The target is a HicA family toxin from Candidatus Accumulibacter, part of a type II toxin-antitoxin system, and the sequence used may cover just one domain. Its site centers on an exposed loop, flanked by strand residues on one side and an acidic stretch on the other.

Target sequence: MTPPTVSNVEKFAKLRRALADMAGSANTSSRGFAALLREFGFCLRPPGGTGHVVVTHPAFMLGPDDEANYNGEHGKGNAIKRPYIKKFLKLVDSNKEALEGYLK

The starting design is a helical minibinder of 72 residues: SPEVDRAASRGFRGQLERKLARVRTFRQLGRLARHAREYVRQFVSDPVERRRLLALADRLVAEKLAELRRAA

Folding the sequences together gives this model.
């Protein structure tokens, strides 16, 4: 396993700050949240009818008991509910080392 | 992609071991085993590496299964 470089650490920190800012925001768009998750390298599977987006990542295994998903349809004006954003903030913190190694 | 394959390969064992440590029942073990195989299939495209990681998953799952049987 290659240790993270200064550049990798800076990229994680930048994306984490953006995610933390969203978690504190009153109104975060579904598109903006999805775009940020993609910058982290998350793969997003479109909803199949319930509005839930299924999320996976190549650098760490999500699920089955802590499967990351969110619903983009229940927020007003296509906004993402803050608890979903907070869940993903905890998830990226819990997988910081893997993400730092991935985010070159 | 080779970069995705390397990322998935590098972290797979440690992450599976951490998840296995939390398994308490045969049902949970079966779910995790299927999930781990799905992860390898999704992110590891090289057939040699895929076979290696699937075999690794099978060994780790078998060890956990033996542990659960002793506890039952």
């Amino acid at each position: 396993m290659t240790p993270p470089t200064v550049s990798n650490v800076e990229k994680f920190a930048k994306l984490r700050r953006a995610l933390a800012d969203m978690a504190g925001s009153a109104n975060t768009s579904s598109r903006g949240f999805a775009a940020l998750l993609r910058e982290f390298g998350f793969c997003l599977r479109p909803p199949g009818g319930t509005g839930h987006v299924v999320v996976t990542h190549p650098a760490f295994m999500l699920g089955p008991d802590d499967e990351a998903n969110y619903n983009g349809e229940h927020g007003k004006g296509n906004a993402i509910k803050r608890p979903y954003i907070k869940k993903f903030l905890k998830l990226v913190d819990s997988n910081k080392e893997a993400l730092e190694g991935y985010l070159k | 992609s080779p970069e995705v394959d390397r990322a998935a390969s590098r972290g797979f064992r440690g992450q599976l071991e951490r998840k296995l440590a939390r398994v308490r029942t045969f049902r949970q073990l079966g779910r995790l085993a299927r999930h781990a195989r799905e992860y390898v299939r999704q992110f590891v495209s090289d057939p040699v590496e895929r076979r290696r990681l699937l075999a690794l998953a099978d060994r780790l799952v078998a060890e956990k299964l033996a542990e659960l049987r002793r506890a039952a």

All structures and effects on binding described here are computed estimates, untested by experiment. Each round modifies the parent, the best design so far. Replaced residues always belong to the binder, and the partners they touch belong to the target, whose loop runs from His57 through Gly63.

The first round puts aspartate in place of Gln42, which rests against the target's Thr56 and hydrogen bonds to it. This is expected to reduce affinity. The variant cannot be placed reliably on the target, but a shorter, charged side chain may be unable to keep that bond.

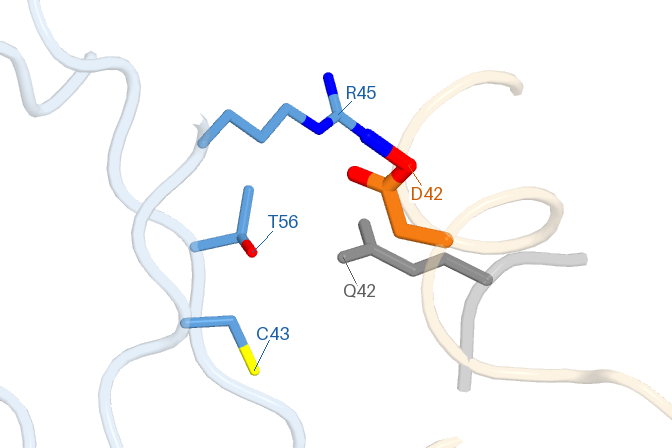
Aspartate (orange) in place of Gln42 (gray), with target residues Cys43, Arg45 and Thr56 in blue. Throughout, dashed lines are the polar contacts of just the one model drawn; only those that persist from model to model count as bonds in the text.

Next come lysine in place of Leu32, which touches Pro64, and methionine in place of Phe43, whose ring lies against the target's Cys43, Thr56, His57 and Pro58. A large reduction in affinity is expected. No dependable binding arrangement emerges, and although both replacements alter nonpolar contacts, their effects cannot be separated.

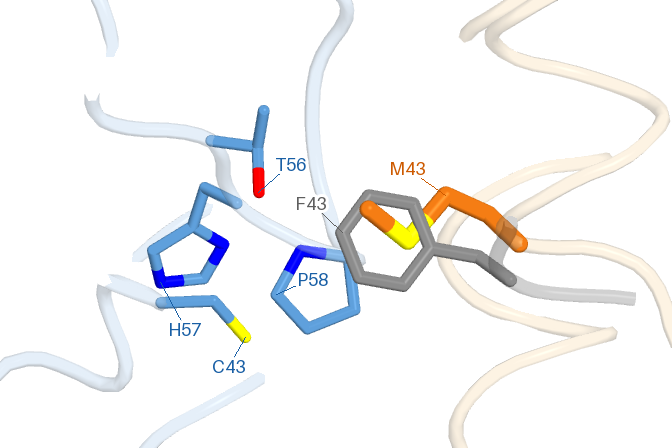
Methionine in place of Phe43, with target residues Cys43, Thr56, His57 and Pro58.

Lysine in place of Leu32 returns, now with leucine in place of Tyr39, which hydrogen bonds to the Pro58 backbone and contacts Phe60 and Met61. The pair is expected to reduce affinity sharply, and the binder's position is again uncertain. Leucine's side chain cannot form that bond, though the lysine common to both rounds is also a suspect.

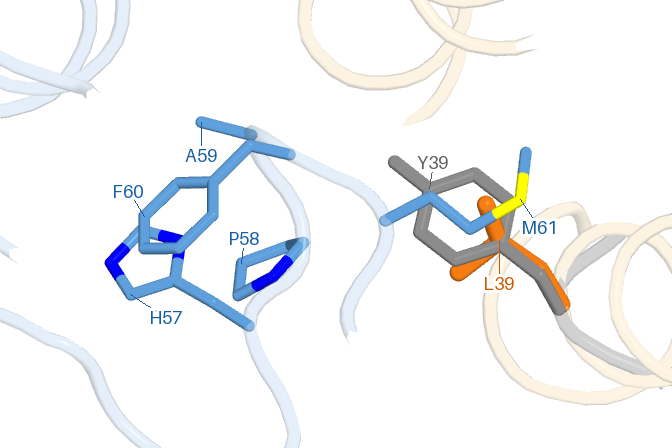
Leucine in place of Tyr39, overlaid on the parent's pose, with target residues His57 through Met61.

The fourth round tries isoleucine in place of Ala36, a neighbor of the target's Met61. Expected affinity hardly moves. Isoleucine only grazes Met61, and the binder's Lys19 loses a hydrogen bond to Gly63, so the extra bulk seems to buy no useful packing.

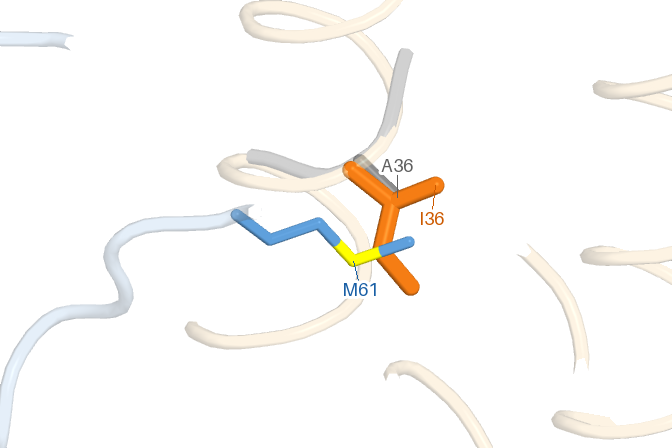
Isoleucine in place of Ala36, with the target's Met61.

Tyrosine in place of Arg31, which touches Pro64 and forms a salt bridge with Asp65, is then combined with methionine in place of Phe43, the ring beside Thr56 and Pro58. Together they are expected to leave affinity about level. Tyrosine brushes Pro64 and Glu67, methionine keeps only Pro58, and the binder shifts, trading first-helix contacts for second-helix ones. The new packing may offset the losses, and the salt bridge appears dispensable here.

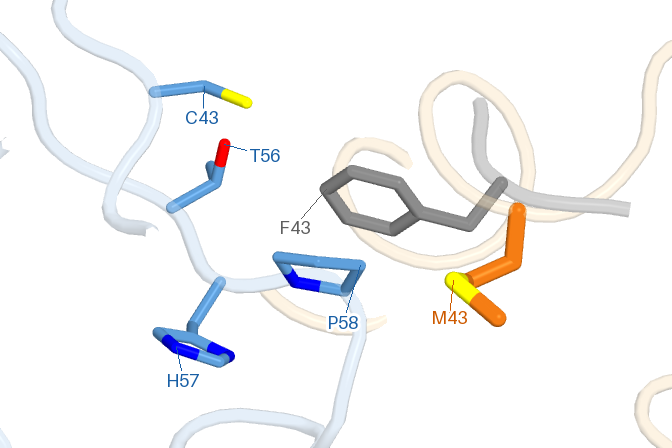
Methionine in place of Phe43, with target residues Cys43, Thr56, His57 and Pro58.

With lysine in place of Arg10, a binder loop residue touching the target's Met1, no real change in affinity is expected. Lysine finds no lasting partner, suggesting that this contact with the end of the target chain matters little.

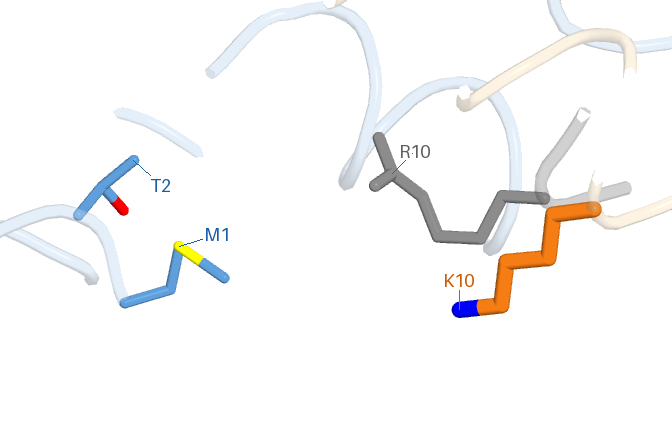
Lysine in place of Arg10, with target residues Met1 and Thr2.

The seventh round pairs leucine in place of His35 with arginine in place of Gln42. The histidine lies along Met61 through Pro64 and hydrogen bonds to the Leu62 backbone, while the glutamine bonds to Thr56. Predicted affinity stays close to the parent's. Leucine retains only Leu62, but the binder's Leu16 and Lys19 gain loop contacts that may compensate. Arginine preserves the Thr56 bond, consistent with a need for a long polar side chain there.

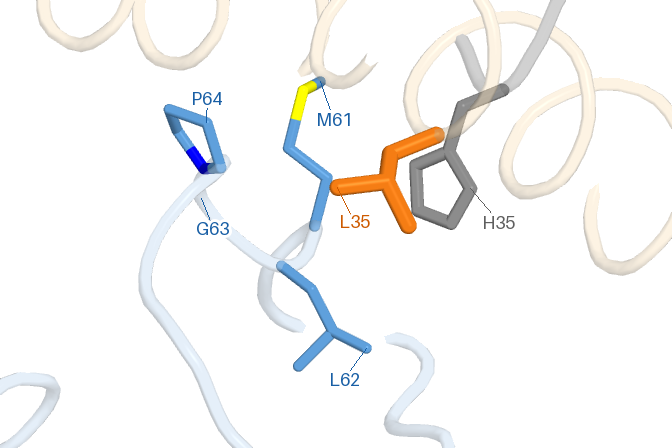
Leucine in place of His35, with target residues Met61, Leu62, Gly63 and Pro64.

Aspartate in place of Phe43 removes the ring that covers the target's Cys43, Thr56, His57 and Pro58. Reduced affinity is expected. The complex is too uncertain to read contacts from, but a small charged group is probably a poor cover for this patch.

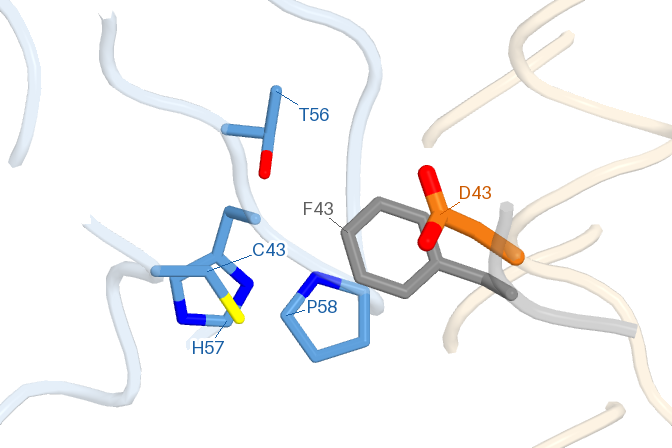
Aspartate in place of Phe43, with target residues Cys43, Thr56, His57 and Pro58.

Phenylalanine in place of Leu16 enlarges a side chain that just reaches Met61. This is expected to have little effect on affinity. The ring does settle against Met61, but several binder residues already surround that methionine, so another may add little.

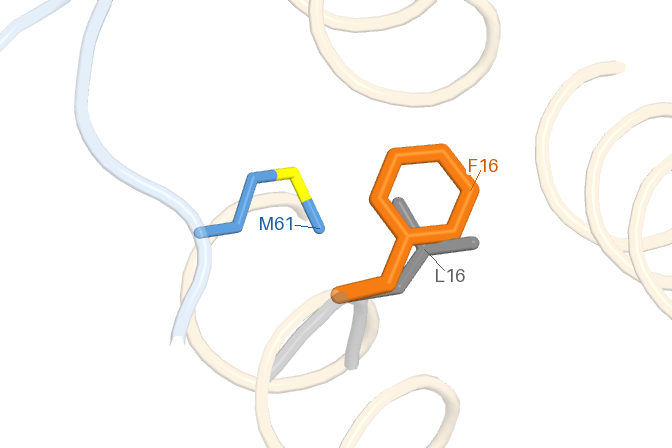
Phenylalanine in place of Leu16, with the target's Met61.

The tenth round puts histidine in place of Tyr39, the residue bonded to the Pro58 backbone and lying against Phe60 and Met61. It is expected to enhance affinity greatly, and this variant becomes the parent. Histidine keeps the backbone bond and the Met61 contact, and now packs against Pro58 instead of Phe60. Elsewhere, the binder's Ala8 loses its backbone bond to Pro58, and Ala36 loses touch with Met61. The smaller ring may fit the loop more snugly while still bonding to it, though the contacts alone do not explain so large a gain.

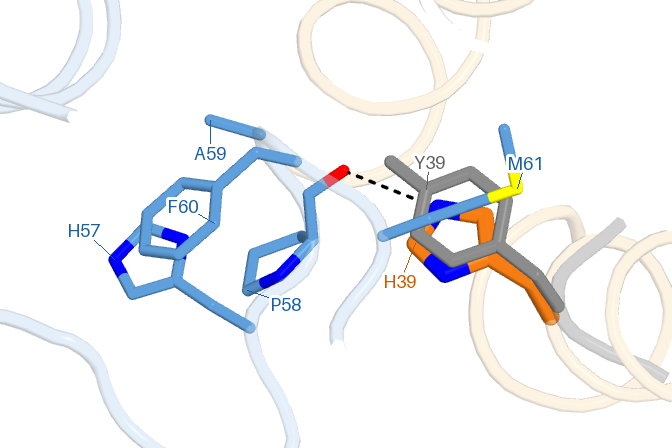
Histidine in place of Tyr39, with target residues His57 through Met61.

Two replacements follow: glutamine in place of Leu32, now only skimming Pro64, and glutamate in place of His35, which bonds to the Leu62 backbone and touches Leu62, Gly63 and Pro64. The combination is expected to enhance affinity, and both are carried forward into the new parent. Glutamine lightly touches Met61, glutamate lies against Leu62 and Gly63, and the binder's His39 gains contact with Phe60. Better seating of His39 might help, but glutamate also gives up the backbone bond and sits near the like-charged Asp66. The cause remains unclear, and neither replacement can be credited alone.

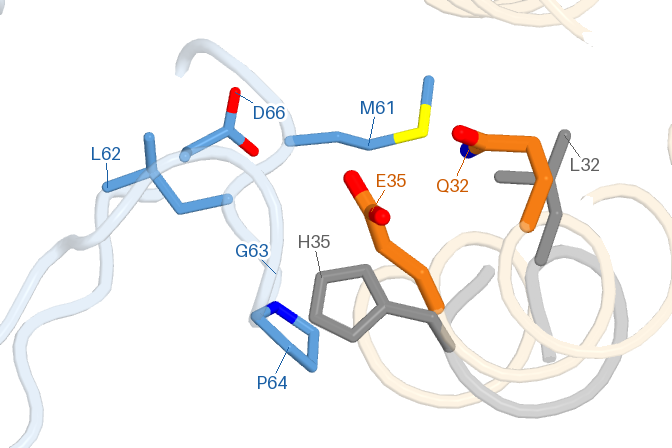
Glutamate in place of His35 and glutamine in place of Leu32, with target residues Met61 through Pro64 and Asp66.

The next round tests tryptophan in place of Ala8, which is in faint contact with Pro58, and tyrosine in place of Arg10, which now has no stable partner. Affinity is expected to fall steeply. Tryptophan bonds to the Pro58 backbone and packs against Pro58 and Ala59, tyrosine stays unengaged, and the binder's Ala7 loses the target's Tyr102. The bulky indole may push the first helix out of position, although the tyrosine could contribute. Added contacts do not guarantee a better design.

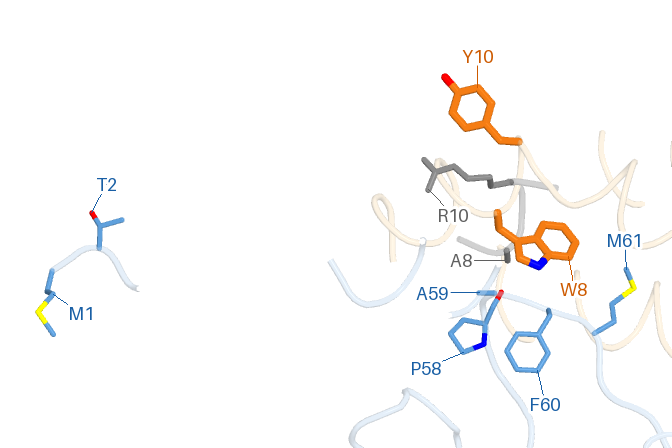
Tryptophan in place of Ala8 and tyrosine in place of Arg10, with target residues Met1, Thr2 and Pro58 through Met61.

Alanine in place of Val4 is tried alongside phenylalanine in place of Gln32, where the old side chains lightly touch Pro58 and Met61, respectively. These are expected to reduce affinity. Alanine makes no persistent contact, phenylalanine presses against Met61, and the binder shifts, rearranging the contacts of its Lys19 and pulling Ala7 away from Tyr102. Either crowding at Met61 or weaker support for the first helix could be responsible.

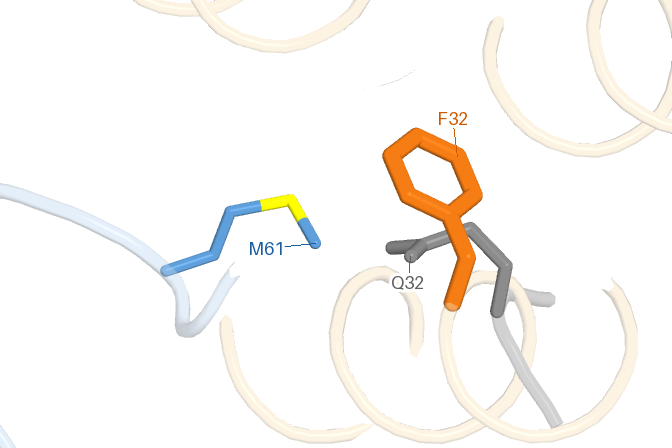
Phenylalanine in place of Gln32, with the target's Met61.

Isoleucine in place of Arg10 changes a residue with no regular target contact. Expected affinity is essentially unchanged. Isoleucine finds no partner either, supporting the view that this position lies outside the working interface.

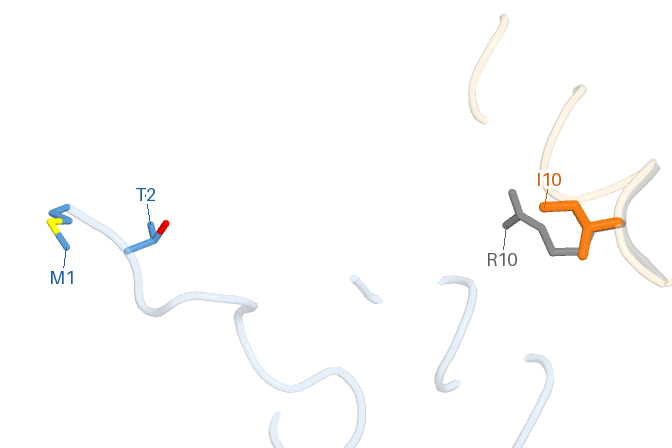
Isoleucine in place of Arg10, with target residues Met1 and Thr2.

The fifteenth round places isoleucine in place of Phe43, still spanning the target's Cys43, Thr56, His57 and Pro58. This is expected to reduce affinity substantially. Isoleucine reaches only Pro58, and the binder's His39 and Gln42 lose their hydrogen bonds to Pro58 and Thr56. Being nonpolar is apparently not enough: the short, branched shape may unsettle its neighbors, whereas flexible methionine was accommodated in one shifted pairing.

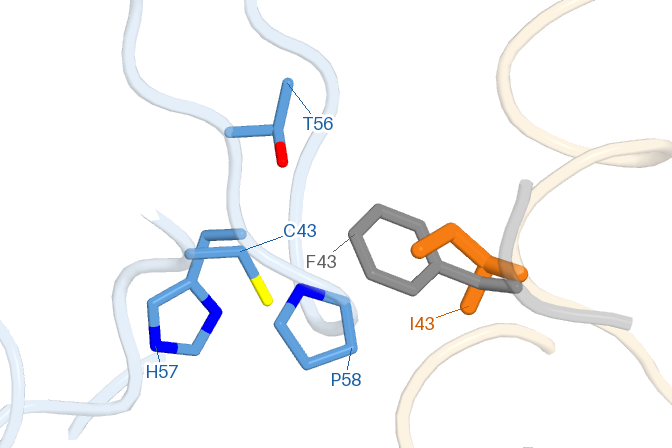
Isoleucine in place of Phe43, with target residues Cys43, Thr56, His57 and Pro58.

Tyrosine in place of Phe43 adds a hydroxyl to the ring covering that same patch. Affinity is expected to hold steady. Tyrosine keeps Thr56, His57 and Pro58, loses the target's Cys43, and hydrogen bonds to Thr56 and the His57 backbone. The ring probably does most of the work, with the new bonds roughly repaying the cost of taking the hydroxyl out of water.

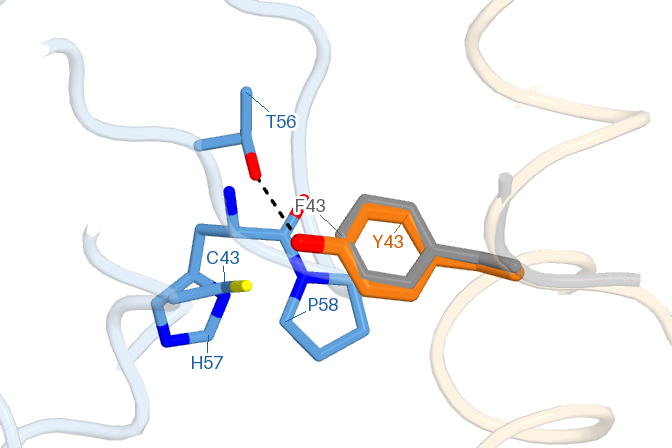
Tyrosine in place of Phe43, with target residues Cys43, Thr56, His57 and Pro58.

Tryptophan in place of His39 enlarges the ring that bonds to the Pro58 backbone and nestles among Pro58, Phe60 and Met61. A large drop in affinity is expected. Tryptophan keeps those packing partners but bonds to the backbone of His57 and Phe60 instead, while the binder's Gln15 loses its bond to Ala59 and Ala7 loses Tyr102. The space seems to suit a compact ring, with a larger one displacing nearby contacts.

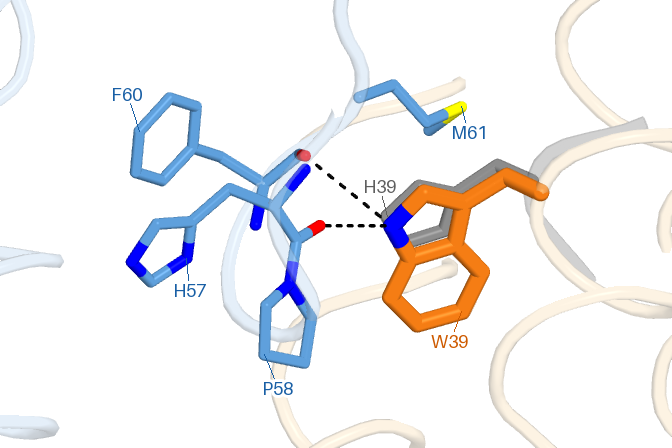
Tryptophan in place of His39, with target residues His57, Pro58, Phe60 and Met61.

The best design overall comes from the eleventh round, with glutamine in place of Leu32, glutamate in place of His35 and histidine in place of Tyr39. Its interface is modeled with confidence, and it is expected to have much higher affinity than the starting design.

Final sequence: SPEVDRAASRGFRGQLERKLARVRTFRQLGRQAREAREHVRQFVSDPVERRRLLALADRLVAEKLAELRRAA

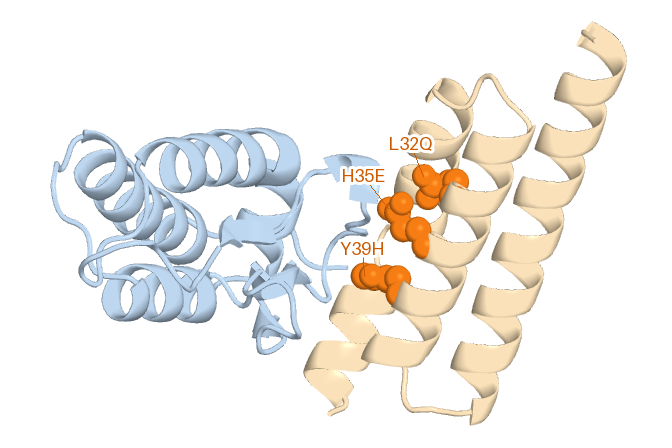
The whole final complex, with the target pale blue, the binder pale orange and side chains that differ from the start as orange spheres.

For this target, the predictions favor a binder that grips the loop's backbone and covers its exposed side chains. Binder position 39 does best with a compact, hydrogen-bonding histidine aimed at Pro58. Position 43 favors phenylalanine or tyrosine over the Thr56 to Pro58 patch, and position 42 a long polar side chain that reaches Thr56. Glutamine at 32 and glutamate at 35 are favored as a pair, while position 10 tolerates quite different side chains.

In the final model, the binder's Phe12, Leu16 and Lys19 enclose the target's Met61, with Lys19 also forming a salt bridge to Asp66. The binder's Gln15 bonds to the backbone of Ala59 and Met61, and its Ala7 meets Tyr102, though these two positions were never varied. The predictions argue against tryptophan at 39, aspartate at 42 or 43, and isoleucine at 43. Lysine or phenylalanine at 32 and tryptophan at 8 also warrant caution, although each was tested only alongside another replacement.